# Mutating a minibinder against IbaG

The target is IbaG, an acid stress protein from Enterobacterales, and the starting design is a 67-residue minibinder.

Target sequence: MENHEIQTVLMNALSLQEAHVSGDGSHFQVIAVGEVFDGMSRVKKQQAVYGPLAEYIADNRIHALSIKAYTPQEWARDRKLNGF

Starting design: MKEEFKAELRGFSDEELKRLVYALRDYMAAGGGKNSPATRALFFAALDLLADRPDAEIEENFEVEFN

The binder lays its third helix against a helical face of IbaG, with F44, L47 and A51 meeting a patch that includes target V43, Y50 and I57. A long C-terminal tail follows. Binder E57 and I58 hydrogen-bond near target R42, and binder V64 and F66 pair their backbones with target L65 and H63, along the edge of a strand.

All structures and effects here are computed, not measured, and each outcome comes from comparing how a structure predictor rates two interfaces. Every variant is built on the current lead, the best design so far, and judged against it.

## L47F and E65P

With L47F and E65P together, predicted affinity falls. On the helix, phenylalanine extends leucine's contact with target Y50 to V43, Q46 and Q47. In the tail, proline only grazes target A64, where glutamate packed. Binder R40 and E57 also each lose a hydrogen bond to the target's backbone. Either mutation could be responsible.

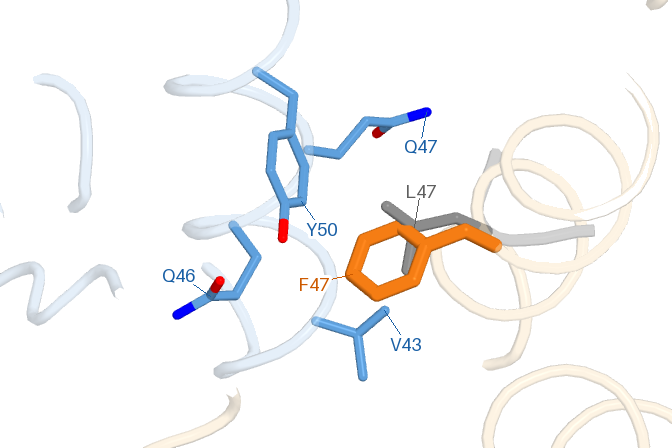
L47F beside target V43, Q46, Q47 and Y50, with the old side chain in gray, the new one in orange and target residues in blue. In every panel, a dashed line is a polar contact in that particular model; the text follows the consensus of the predictions, so the two can differ.

## R40K and E60P

Predicted affinity rises with R40K and E60P. Lysine keeps arginine's hydrogen bonds to target N60 and the I57 backbone, and adds packing against I57. Proline rests on target R42 as glutamate did, and may stiffen the tail. The credit can't be divided, and both mutations enter the current lead.

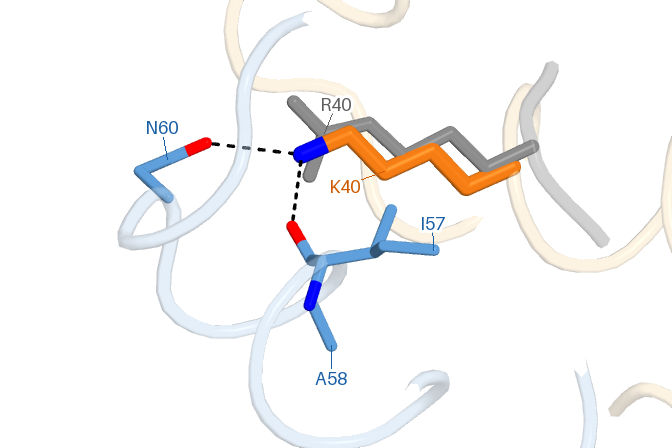
R40K with target I57, A58 and N60.

## E63W and F66I

Combining E63W and F66I makes predicted affinity fall sharply. Tryptophan adds target A64 to glutamate's contact with S66. Isoleucine keeps the backbone pairing and still touches target I57, but gives up phenylalanine's packing on Y50 and H63. Either that lost coverage or the bulky tryptophan could be the cost.

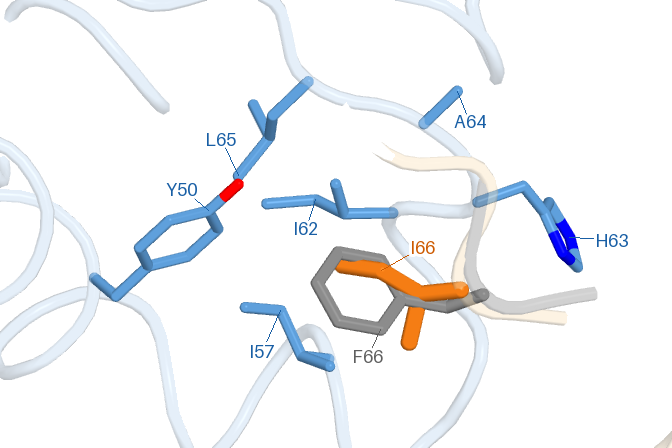
F66I among target Y50, I57, H63 and their neighbors.

## E57M

E57M brings a steep fall in predicted affinity. The binder's glutamate packed on target S41 and R42 and hydrogen-bonded to the backbone of R42 and V43, while methionine hardly reaches them. Exposed backbone NH groups at the start of a helix welcome a carboxylate, and methionine is probably a poor substitute.

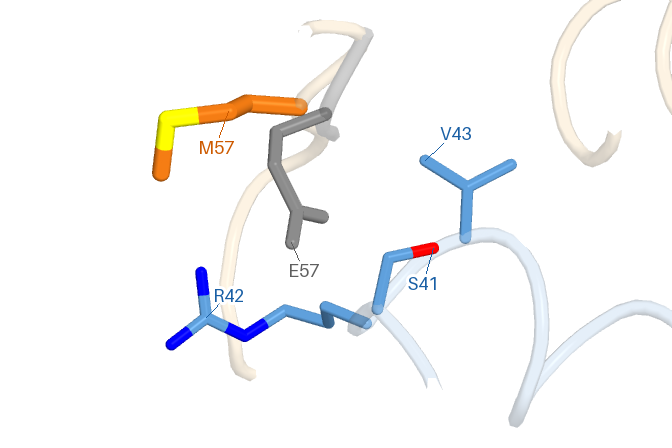
E57M next to target S41, R42 and V43.

## E65H

With E65H, predicted affinity rises. Histidine packs on target A64 just as glutamate did, so the contacts don't explain the gain. Removing a negative charge from the acidic tail might help. H65 joins the current lead.

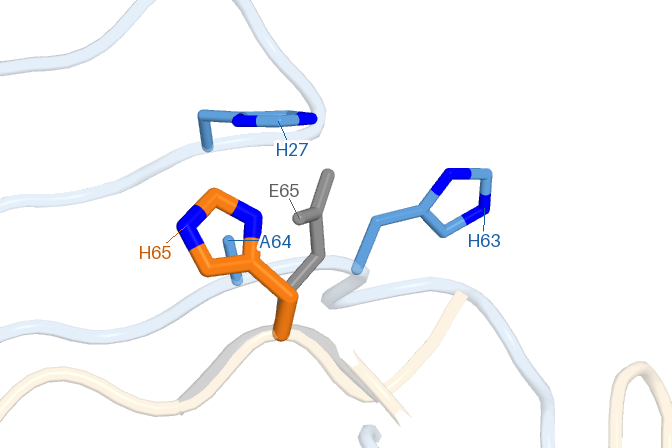
E65H near target H27, H63 and A64.

## D52E

D52E leaves predicted affinity about level. The aspartate on the binder's helix formed a salt bridge with target K44, whereas the longer glutamate finds no lasting partner. That bridge seems to contribute little, as is common for exposed charge pairs. The current lead keeps D52.

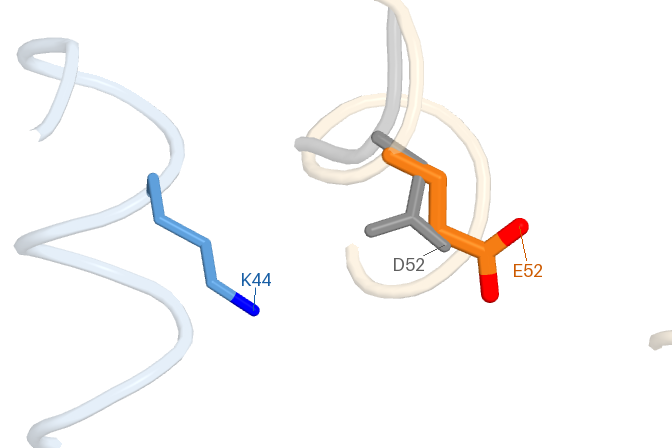
D52E and target K44.

## F44H and I58Y

Predicted affinity falls a long way with F44H and I58Y. Histidine stays on target Y50 but loses phenylalanine's contact with I57. Tyrosine still packs on target V43 and Q46, yet isoleucine's packing and backbone hydrogen bond with R42 disappear, and neighboring binder E57 lets go of R42 too. Both the helix and the tail are disturbed, so the blame can't be assigned.

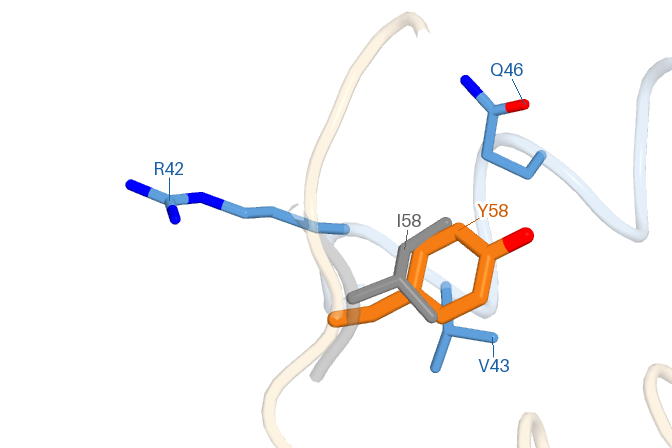
I58Y with target R42, V43 and Q46.

## I58Q

I58Q on its own causes a large fall in predicted affinity. Where isoleucine touched target R42, V43 and Q46, glutamine keeps only V43, and the backbone hydrogen bond goes. Binder E57 again slips off target S41 and R42. Since tyrosine came with the same slippage, a compact hydrophobic side chain at 58 likely seats this whole stretch.

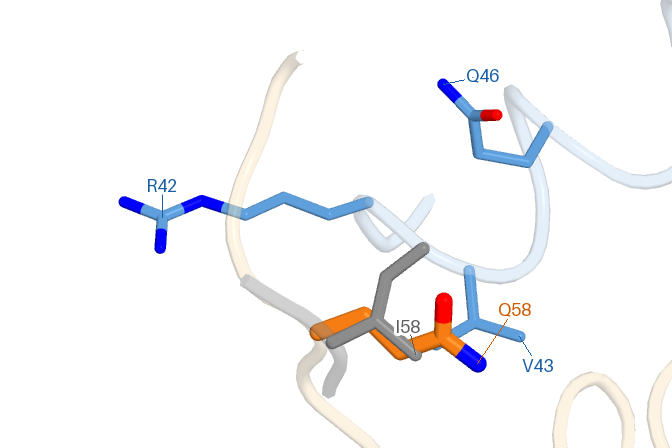
I58Q with target R42, V43 and Q46.

## H65P

Under H65P, predicted affinity falls heavily. Histidine's packing on target A64 gives way to a faint brush with H63 and A64. Proline restricts the backbone and may distort the segment between the strand-pairing binder residues 64 and 66. This suggests it also hurt when combined with L47F.

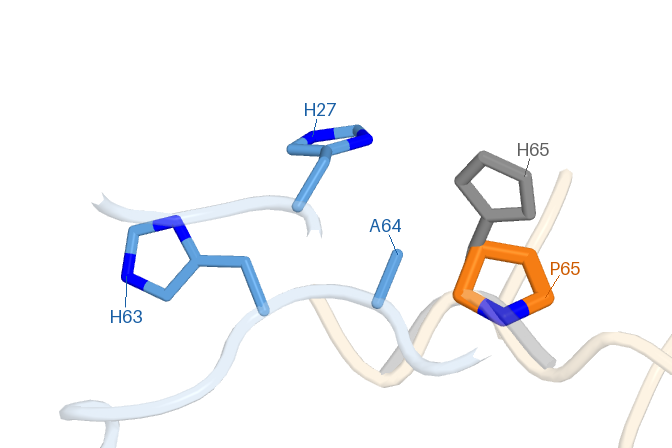
H65P near target H27, H63 and A64.

## V64Y

V64Y makes predicted affinity rise. Valine offered only backbone pairing with target L65. Tyrosine keeps that, packs on target Q46, Y50, L65 and I67, and hydrogen-bonds to Q46. Binder D48 gains a hydrogen bond to target Y50, while binder L50, I58 and F62 give up some packing. The ring appears to fill space between the target's helix and strand, and Y64 is carried forward.

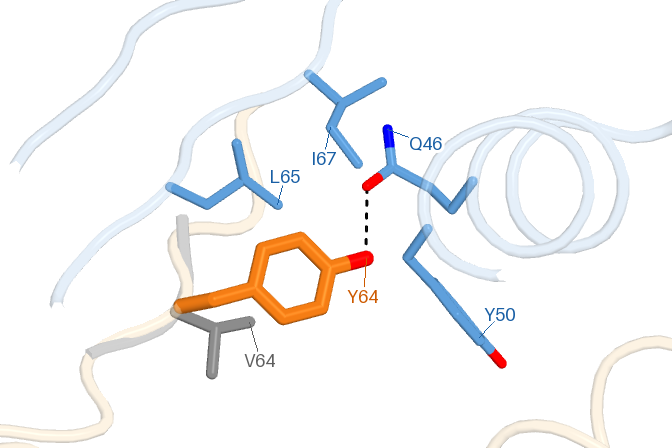
V64Y among target Q46, Y50, L65 and I67.

## E57D

Predicted affinity hardly moves with E57D. Aspartate reproduces glutamate's packing on target S41 and R42 and its hydrogen bonds to the R42 and V43 backbone. Set beside the methionine result, this suggests the carboxylate matters more than side-chain length. E57 stays in the current lead.

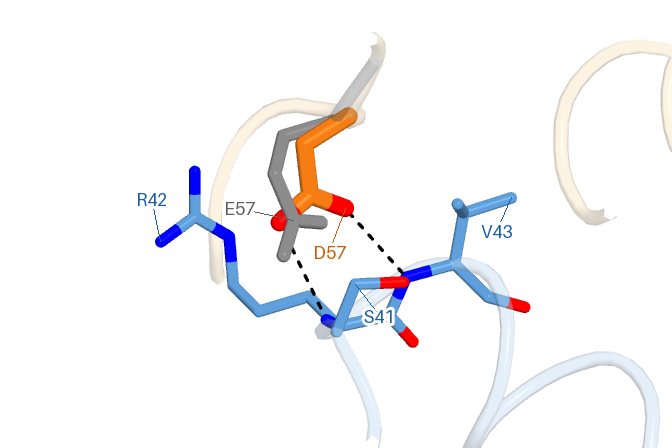
E57D next to target S41, R42 and V43.

## L47V and F66H

Together, L47V and F66H make predicted affinity fall. Valine retains leucine's contact with target Y50 and adds Q47. Histidine keeps the backbone pairing but loses phenylalanine's packing on target I57 and H63. Binder Y64 also parts from target Q46, and binder D48 from target Y50. A polar ring may suit the I57 surface poorly, though the valine could contribute too.

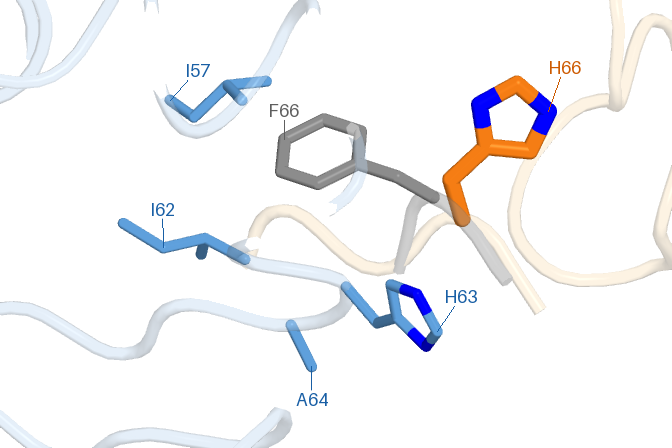
F66H with target I57, I62, H63 and A64.

## F44Y

F44Y adds just a hydroxyl, and predicted affinity falls steeply. Tyrosine still meets target Y50 but, like histidine earlier, loses phenylalanine's contact with I57. The hydrogen bonds from binder K40 and D48 vanish as well. The likely reading is that this hydrophobic spot has no place for a polar group, and the binder's helix shifts in response.

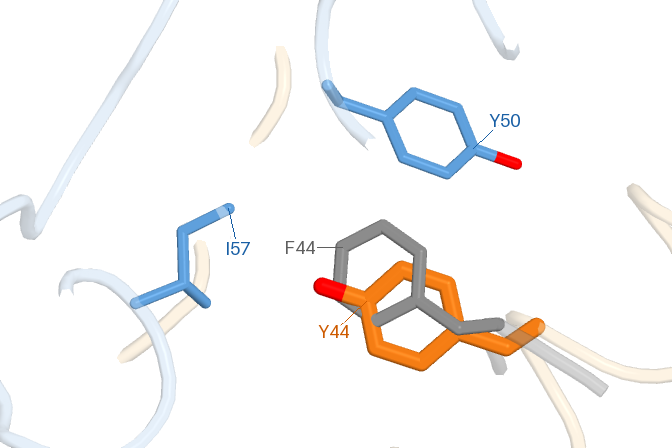
F44Y against target Y50 and I57.

## A51F and E63K

A deep fall in predicted affinity follows A51F and E63K. Alanine sat against target V43, K44 and Q47; phenylalanine trades K44 for Y50, and binder E57 comes away from target S41 and R42. Lysine at 63, like the glutamate it replaces, only skims the target. Crowding at 51 is a plausible cause, but the charge reversal can't be excluded.

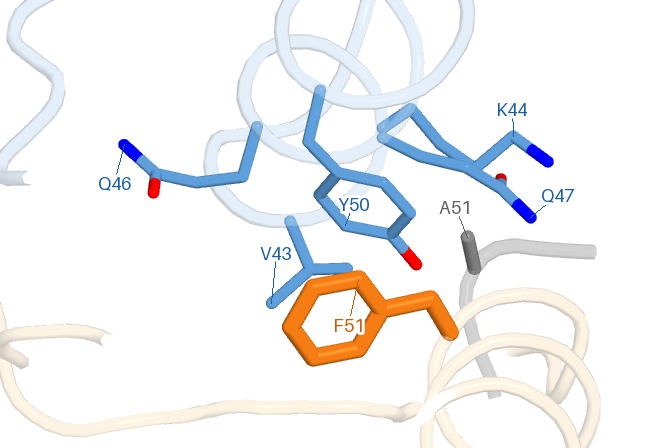
A51F among target V43, K44, Q46, Q47 and Y50.

## A51S

With A51S, predicted affinity holds roughly steady. Serine fits against target V43, K44 and Q47 as alanine does, suggesting that small size matters more here than strict hydrophobicity. The current lead keeps alanine.

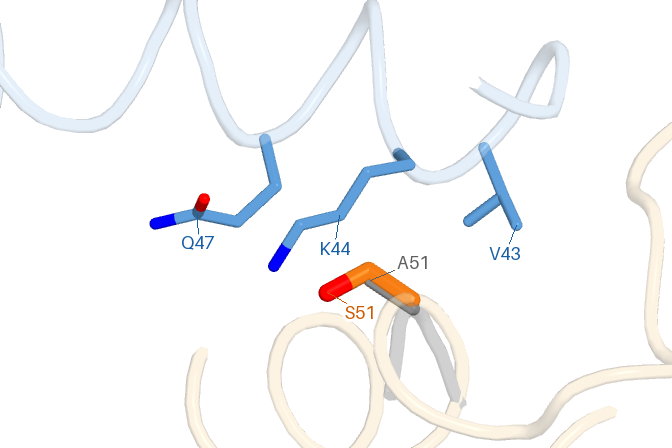
A51S with target V43, K44 and Q47.

## F66L

F66L leaves predicted affinity essentially unchanged. Leucine loses phenylalanine's packing on target H63 but preserves the backbone pairing and the contact with I57, while binder N67 picks up target N60. An aromatic ring therefore seems optional here. Isoleucine also kept I57, so its earlier result may reflect its branching, its partner E63W or the different lead. F66 is retained.

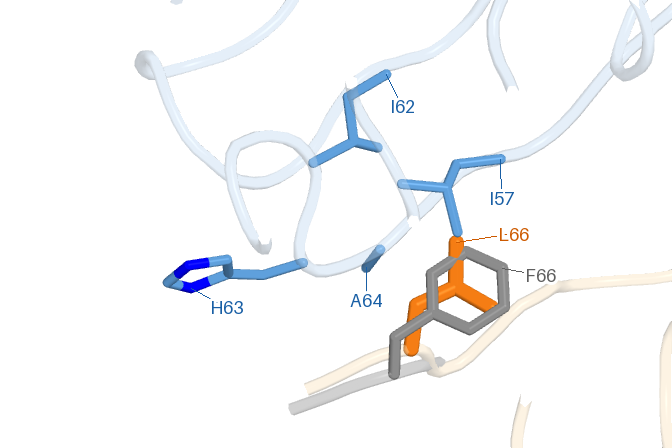
F66L with target I57, I62, H63 and A64.

## The final design

The best design overall is the V64Y variant, which carries R40K, E60P, V64Y and E65H. Its predicted affinity is far higher than that of the start, and its interface is modelled with confidence.

Final sequence: MKEEFKAELRGFSDEELKRLVYALRDYMAAGGGKNSPATKALFFAALDLLADRPDAEIEPNFEYHFN

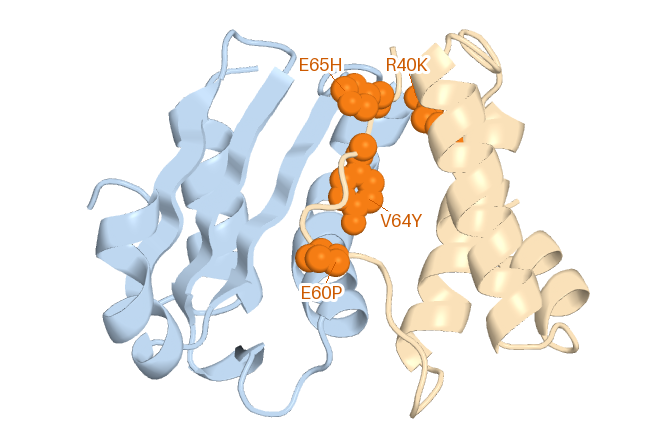
The final complex, with the target in pale blue, the binder in pale orange and side chains that differ from the start as orange spheres.

## What IbaG wants from a binder

On the binder's helix, the predictions favor phenylalanine at 44 to cover target Y50 and I57, and a small residue, alanine or serine, at 51. Leucine remains the choice at 47, although its replacements were tried only in pairs. Lysine at 40, bonded to target I57 and N60, does well together with proline at 60. The salt bridge from binder 52 appears dispensable.

In the tail, they favor a carboxylate at 57 for the backbone of target R42 and V43, with isoleucine at 58 to support it. Along the target's strand, they favor intact backbone pairing, tyrosine at 64 reaching target Q46 and Y50, histidine at 65, and phenylalanine or leucine at 66 against target I57.

The predictions argue against polar rings at binder position 44, losing the acid at 57, glutamine at 58 and proline at 65. Bulk at 51, tyrosine at 58, tryptophan or lysine at 63, and histidine or isoleucine at 66 are also suspect, though the evidence for these comes only from double mutations.